Side-chain chemistry of a nanobody against a precorrin methylase

A partly hydrophobic protein surface poses a chemical problem: a binder must cover its greasy side chains while satisfying the polar and charged groups beside them. The surface here belonged to a precorrin methylase from Falsigemmobacter, possibly one domain of it, and the binder was a nanobody. Every statement about binding rests on a calculation, and the structures too were predicted, not measured.

Target sequence: MRVVLGLGLREHADLAGFYDLTARLSAPQDCAIAVPEFRRHLPLIAVLRGLGRQLTLIPRTTLSGVPTMSQSARSLAAYGTGSVAEACALIACPGGVILQPARRSFDNRLTGALAQAPFDAPIINERPHP

Starting nanobody: QVQLQESGGGLVQAGGSLRLSCAASGSISSIELMGWYRQAPGKQREFVAISHGGKTYYAGSVKGRFTISRDNAKNTVYLQMNSLEPEDTAVYYCNVVVQARNYWGQGTQVTVSA

In silico complex, binder last:
């Protein structure tokens, strides 16, 4: 089974918050990470790439209409999905289901969710930009 | 790889104190982060305290009552728990990050009676 960690990120999200999220979600080591493309310039993205993590950038236009377990009124209004983190994970994991619904880091600057699919299902893996 | 041994859990009355210890051993080059999480029956694992990059972070429910500290020479992290409340009852797990990998202890039970 393949697992994707989907992230929602706010300004000043950092590595301490990322490790907190992976701890709370029991994320598999070295699982693929899906992040919103409109957040690609946040400093944490460069840090995760420097640690060798595989990142997939999720275009904003693909978020609308993705069904999620978590339901945020703000996320629905802004992006057309109940959770950016869950939507990113599902988009990067076609045929997948939510394994862990969205949870927040201790500082509320990160939201994370896990999606899971069989190994024979494709995972969208776009090359991240610097 | 990295093995963690927790100790210091037990039964204590409300208002009491406990000190948890977690010693890391094995292939340890550099520990990026040491921390504590807890899980009560029927609940999700929750954050308690983290030591990372010379800074400490606490869950709001324990701030002012719990103190995390490290002894880097012994690769050991401590959690001093004061003014314990029944709501602190849980299995407490030690967590460390080495080379971007999470390692966990088996957990130690803390029970706070009214």
């Amino acid at each position: 089974m393949r697992v994707v960690l989907g992230l929602g990120l706010r300004e000043h999200a950092d590595l301490a918050g990322f490790y907190d999220l992976t701890a709370r979600l029991s994320a598999p080591q070295d699982c693929a990470i899906a992040v919103p493309e409109f957040r690609r310039h946040l400093p944490l993205i460069a840090v995760l790439r420097g640690l060798g993590r595989q990142l997939t950038l999720i275009p904003r236009t693909t978020l609308s209409g993705v069904p999620t377990m978590s339901q945020s009124a703000r996320s629905l209004a802004a992006y057309g999905t109940g959770s950016v983190a869950e939507a990113c994970a599902l988009i990067a994991c076609p045929g997948g289901v939510i394994l862990q619904p969205a949870r927040r880091s201790f500082d509320n600057r990160l939201t994370g969710a896990l999606a899971q699919a069989p190994f024979d299902a494709p995972i969208i893996n776009e090359r991240p930009h610097p | 790889q990295v093995q963690l041994q927790e100790s210091g859990g037990g039964l204590v009355q409300a208002g009491g104190s406990l000190r948890l210890s977690c010693a890391a051993s094995g292939s340890i080059s550099s520990i990026e982060l040491m921390g504590w999480y807890r899980q009560a029956p029927g609940k999700q694992r929750e954050f308690v305290a983290i030591s990372h990059g010379g800074k400490t972070y606490y869950a709001g429910s324990v701030k002012g009552r719990f103190t995390i500290s490290r002894d880097n020479a012994k690769n050991t992290v401590y959690l001093q728990m004061n003014s314990l409340e029944p709501e602190d009852t849980a299995v407490y797990y030690c967590n460390v990050v080495v080379q971007a990998r999470n390692y966990w202890g088996q957990g130690t039970q803390v029970t706070v009676s009214a």

Numbering runs sequentially along each chain, without an antibody scheme. In the starting model, the nanobody's three binding loops (CDR1 to CDR3) and part of its framework met a target helix bearing Ala16, Tyr19, Asp20, Thr22 and Ala23, along with target loop residues Gln29 and Phe106. Each round made several replacements in the working design, the best nanobody so far.

1. E32L in CDR1, with V97R and R101H in CDR3, came out behind in the prediction. Glu32 had hydrogen-bonded to target Tyr19, Val97 had packed against that ring, and Arg101 had rested on target Gln29. The variant could not be placed reliably, so its contacts offered no explanation.

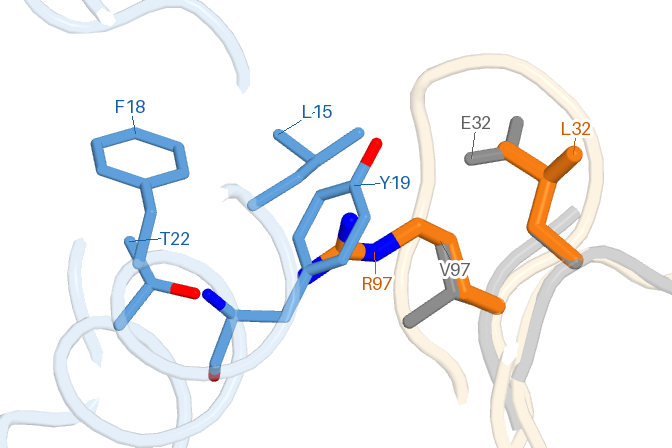
V97R and E32L overlaid on the earlier pose near target Leu15 and Tyr19, with old side chains gray, new ones orange and target residues blue. Dashes in these pictures mark polar contacts in a single prediction; the text counts only contacts that most of the models share.

2. Y57N in CDR2, with A100F and N102H in CDR3, was predicted to bind far more tightly and became the working design. Asn57 kept target Phe106 but lost Ala16. Phe100 reached target Leu51 and made a backbone hydrogen bond to Gln29. His102 retained asparagine's hydrogen bond to target Thr22, added one to the Tyr19 backbone, and packed on Tyr19 and Ala23. A ring that also hydrogen-bonds plausibly suited this mixed surface, though no replacement was tested alone.

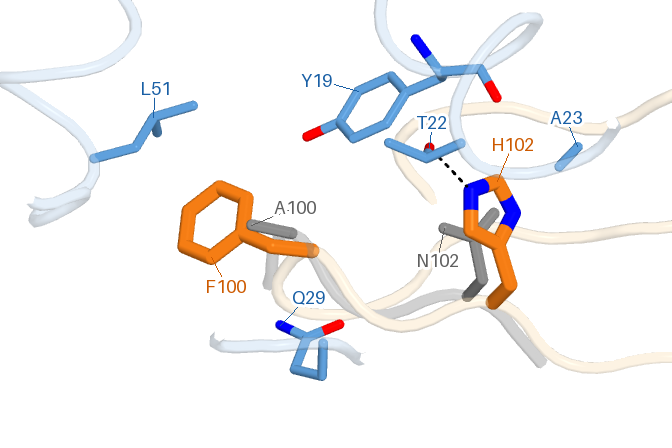
N102H and A100F beside target Tyr19, Thr22, Ala23, Gln29 and Leu51.

3. With N57Y and the CDR3 replacement Q99R, predicted binding improved, and both were carried forward. The restored tyrosine again spanned target Ala16 and Phe106, covering more nonpolar surface. Arg99 hydrogen-bonded to target Gln29 through its backbone, which requires no particular side chain. Binder Phe100 also settled against target Tyr19 and Arg53.

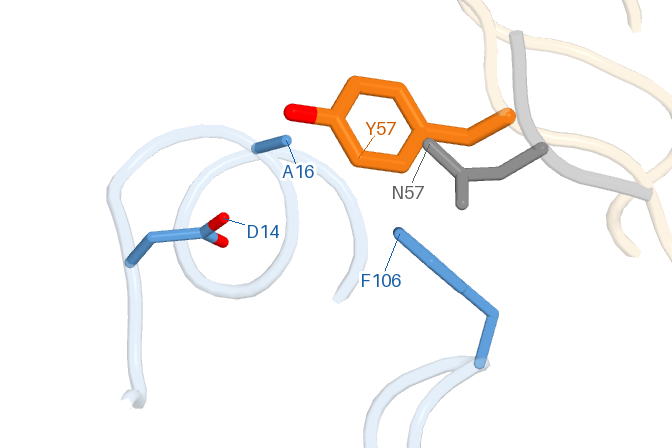
N57Y beside target Asp14, Ala16 and Phe106.

4. E32L with F100H was strongly disfavored by the calculation. Leu32 packed on target Tyr19 but could not hydrogen-bond to it. His100 traded packing on target Phe18 and Tyr19 for hydrogen bonds to Tyr19 and the Leu51 backbone. These may have repaid too little of the cost of stripping water from a polar ring.

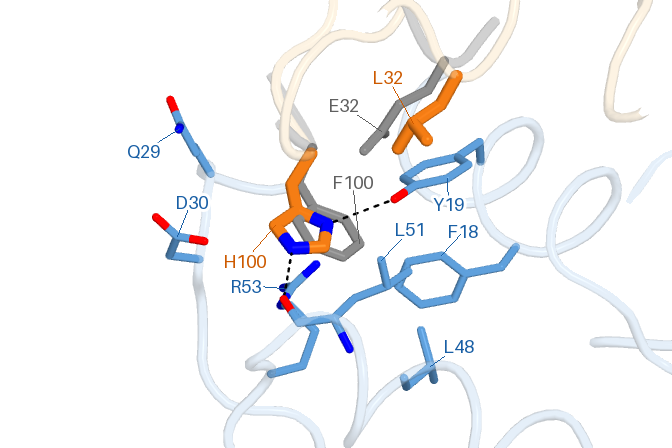
F100H and E32L near target Phe18, Tyr19, Leu51 and Arg53.

5. F100D with R101G came out far behind in the prediction. No dependable pose emerged, leaving the cause uncertain. A carboxylate would be costly to bury where Phe100 had met target Phe18, Tyr19 and Leu51, and glycine had no side chain to rest on Gln29.

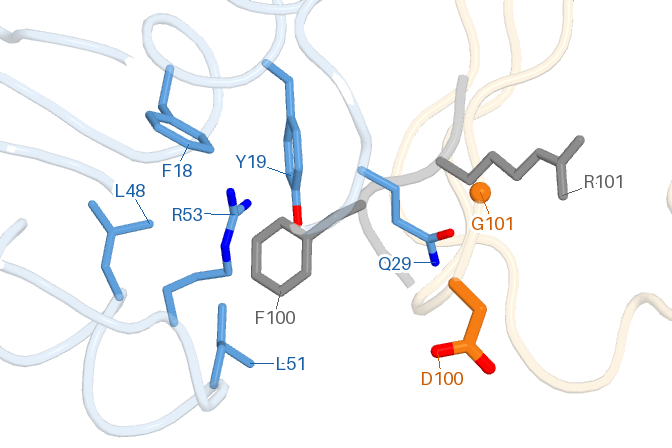
F100D and R101G overlaid on the earlier pose near target Phe18, Tyr19, Gln29 and Leu51.

6. E32Y, Y57L and the CDR3 replacement V98L reduced predicted binding. Tyr32 exchanged the hydrogen bond to target Tyr19 for packing, Leu57 held Phe106 without Ala16, and Leu98 found no lasting partner. Binder Leu33 and His52 both slipped off Tyr19, suggesting poorer coverage of that ring.

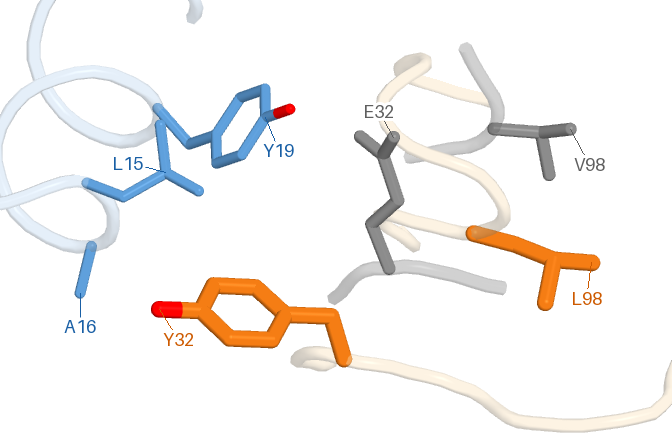
E32Y and V98L near target Leu15, Ala16 and Tyr19.

7. The variant carrying E32Y, H52G in CDR2 and R101Y was predicted to bind much more weakly. Tyr32 packed on target Leu15 and Tyr19, and Tyr101 stayed on Gln29. Glycine, however, gave up the histidine's packing on Leu15 and Tyr19, perhaps leaving a gap against the helix.

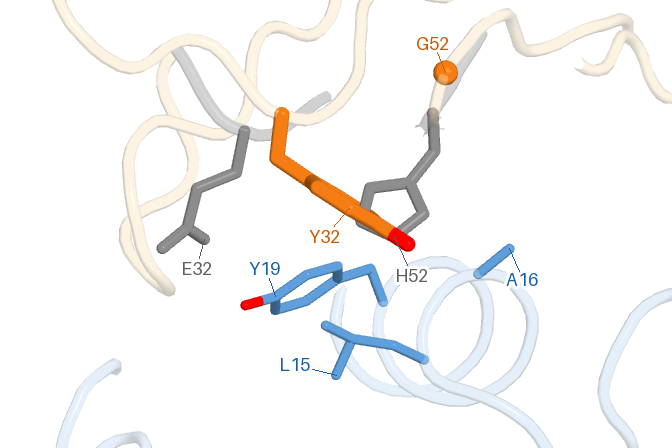
E32Y and H52G beside target Leu15, Ala16 and Tyr19.

8. I50L in CDR2 with F100Y left predicted binding essentially unchanged, and neither was kept. Ile50 had packed on target Asp20, which leucine only grazed. Tyr100 lost target Phe18 and Leu51 but hydrogen-bonded to Asp30, which also formed a salt bridge with binder Arg101. Polar gains may have offset lost packing.

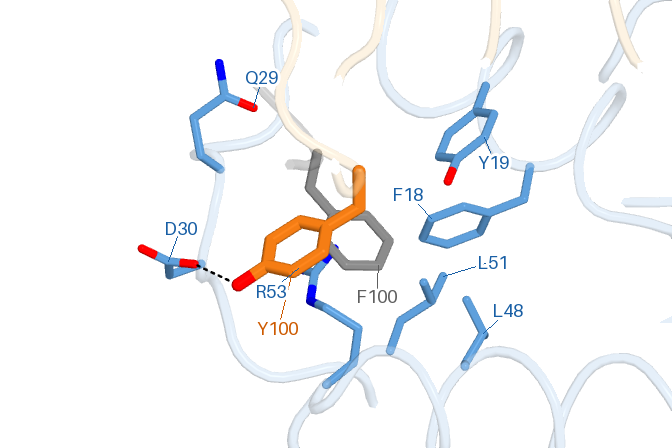
F100Y among target Phe18, Tyr19, Asp30, Leu51 and Arg53.

9. The calculation heavily disfavored Y57W with F100L. Trp57 touched the same target residues as tyrosine, Ala16 and Phe106. Leu100 kept target Tyr19 and Leu51 but lost Phe18 and Arg53, while binder His52 left Tyr19. These modest changes did not readily explain so large a decline.

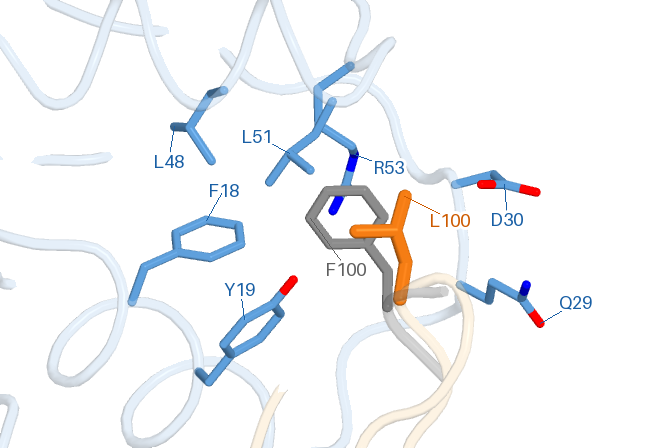
F100L among target Phe18, Tyr19, Leu51 and Arg53.

10. E32W, R99V and R101T sharply reduced predicted binding. Trp32 lost the hydrogen bond to target Tyr19 and made no stable contact in return. The backbone bond from position 99 moved from target Gln29 to Tyr19, hinting at a shifted loop. Thr101 hydrogen-bonded to Gln29 but lacked arginine's reach and charge.

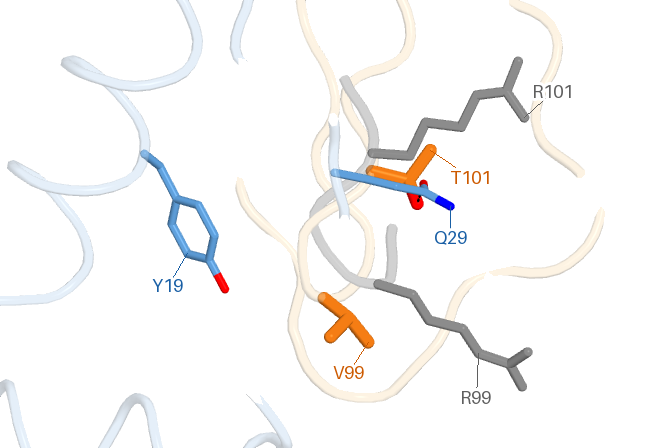
R101T and R99V near target Tyr19 and Gln29.

11. Y57H with R99I came out level in the prediction and was not adopted. His57 kept target Phe106, while binder Ile50 took over contact with Ala16. Ile99 preserved the backbone hydrogen bond to target Gln29, suggesting that arginine's charge was dispensable there.

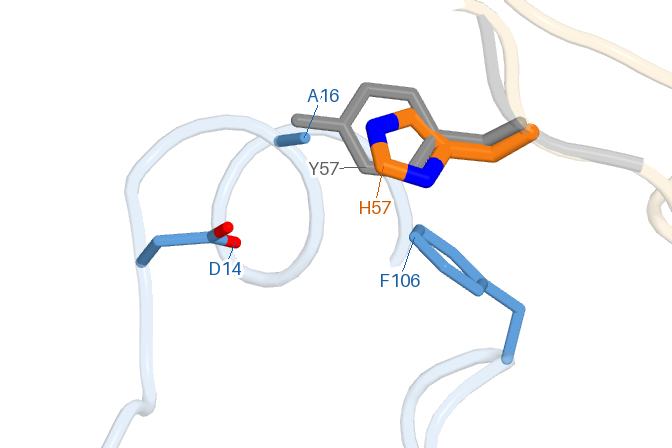
Y57H beside target Asp14, Ala16 and Phe106.

12. L33R in CDR1, with F100D and R101F, was predicted to bind far more weakly. The model gave no trustworthy arrangement of the two proteins. Leu33 and Phe100 had both packed on target Tyr19, so charges at these positions may have been hard to bury. The arginine lying on target Gln29 was also gone.

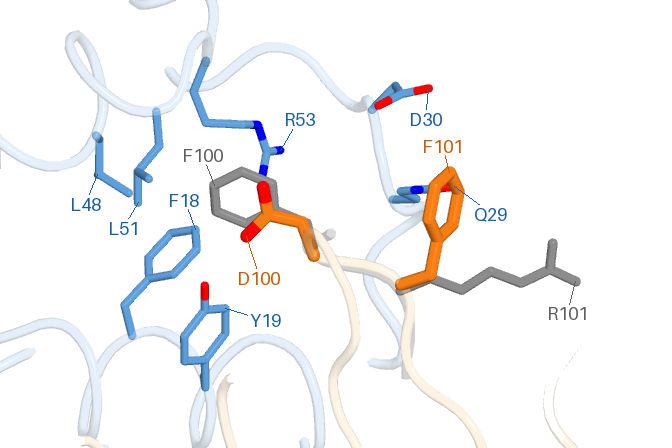
F100D and R101F overlaid on the earlier pose near target Tyr19, Gln29, Asp30 and Leu51.

13. Y57F, V97F and F100S fell far behind in the prediction. Phe57 kept only target Phe106, and Ser100 touched Leu51 and hydrogen-bonded to Arg53. Phe97 spread across target Leu15, Phe18 and Tyr19, but binder His52 lost Leu15 and Tyr19, and Glu32 lost its hydrogen bond. The larger ring may have crowded out its neighbors.

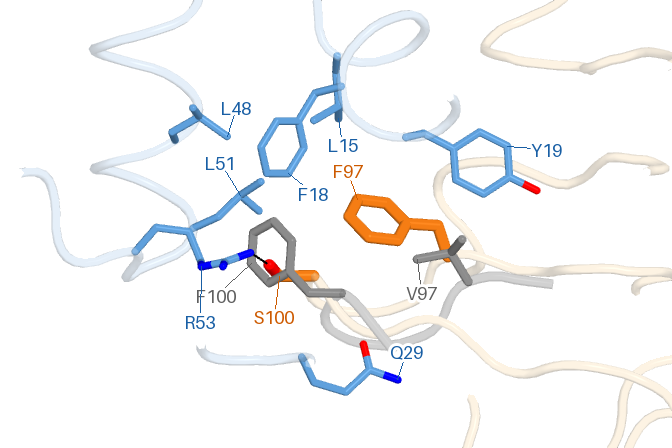
F100S and V97F near target Leu15, Phe18, Tyr19, Leu51 and Arg53.

14. Predicted binding was about the same with L33I, Y57E and R99G, so the working design stood. Ile33 packed on target Ala16 as well as Tyr19, Glu57 still lay against Phe106, and Gly99 made no persistent contact. Binder Glu32 lost its bond to Tyr19, so that bond was apparently not essential.

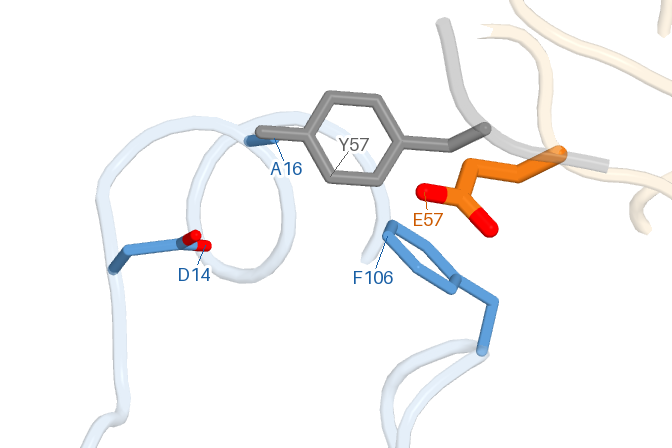
Y57E beside target Asp14, Ala16 and Phe106.

15. H52Y with F100A was favored by the calculation and became the working design. Tyr52 covered target Ala16 in addition to Leu15 and Tyr19, plausibly because its larger ring fitted the helix face. Ala100 retained only target Leu51, showing that a ring was not required there in this combination. Binder Arg101 gained a salt bridge to target Asp30, and framework Phe47 reached target Arg24.

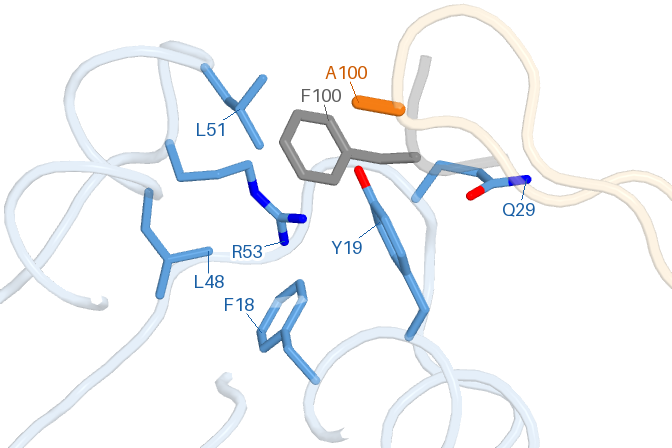
F100A near target Phe18, Tyr19, Leu51 and Arg53.

16. E32S with I50T greatly reduced predicted binding. Glu32 had by then only brushed target Tyr19, and serine lost even that. Thr50, smaller and more polar than isoleucine, scarcely reached target Phe106. Binder Tyr52 also lost Tyr19 and Phe47 lost Arg24, suggesting a general loosening.

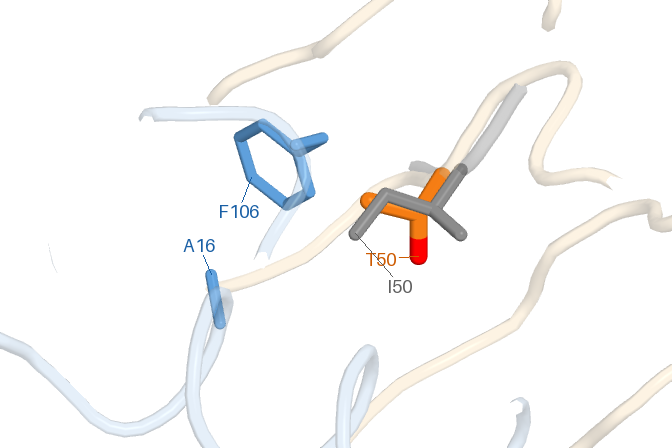
I50T beside target Ala16 and Phe106.

17. L33E, Y57F and the CDR3 replacement N95D were strongly disfavored in the prediction. No reliable pose was found, so the cause remained open. Glu33 put a charge where leucine had packed on target Tyr19, Asp95 put another near target Ala23, and Phe57 removed a hydroxyl from the ring facing Ala16 and Phe106.

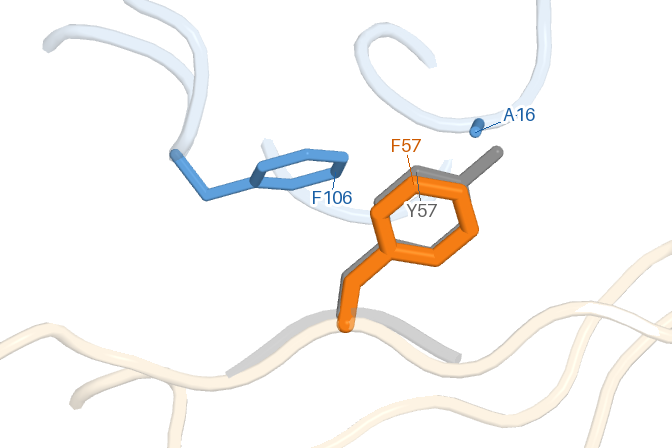
Y57F overlaid on the earlier pose near target Ala16 and Phe106.

The best design was that of round 15, predicted to bind far more tightly than the start, with a confidently modelled interface. Its net replacements were H52Y, Q99R and N102H.

Final nanobody: QVQLQESGGGLVQAGGSLRLSCAASGSISSIELMGWYRQAPGKQREFVAISYGGKTYYAGSVKGRFTISRDNAKNTVYLQMNSLEPEDTAVYYCNVVVRARHYWGQGTQVTVSA

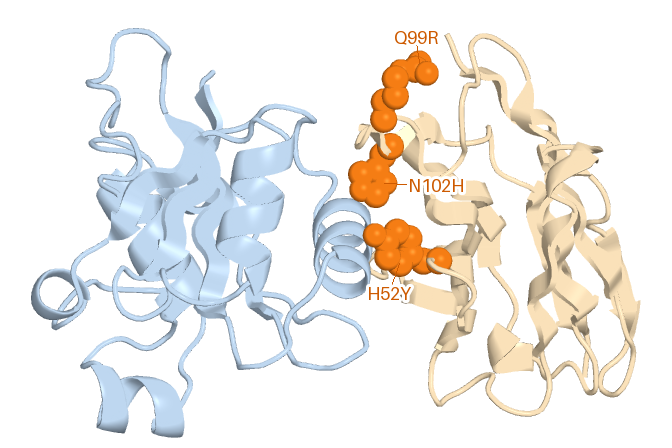
The whole final complex, with the target pale blue, the nanobody pale orange and side chains that differ from the start as orange spheres.

The predictions favored enclosing target Tyr19 with compact nonpolar side chains at binder positions 33 and 97, tyrosine at 52, and a histidine at 102 that also hydrogen-bonded to target Thr22. Binder Arg101 complemented target Gln29 and Asp30. Binder Ile50, Tyr57 and framework Phe47 covered target Phe106, while framework Tyr37, Arg45 and Trp104, never varied, met target Asp20, Ser26 and Ala23. Binder positions 57 and 99 accepted varied chemistry, and position 100 accepted phenylalanine, tyrosine or alanine in suitable company.

Because replacements came in groups, the cautions are inferences. The predictions argued against new charges at binder positions 33, 97 and 100, bulk at 97, glycine at 52 and a small polar residue at 50. Every variant that replaced binder Glu32 or Arg101 also came out behind, so the calculations favored keeping both.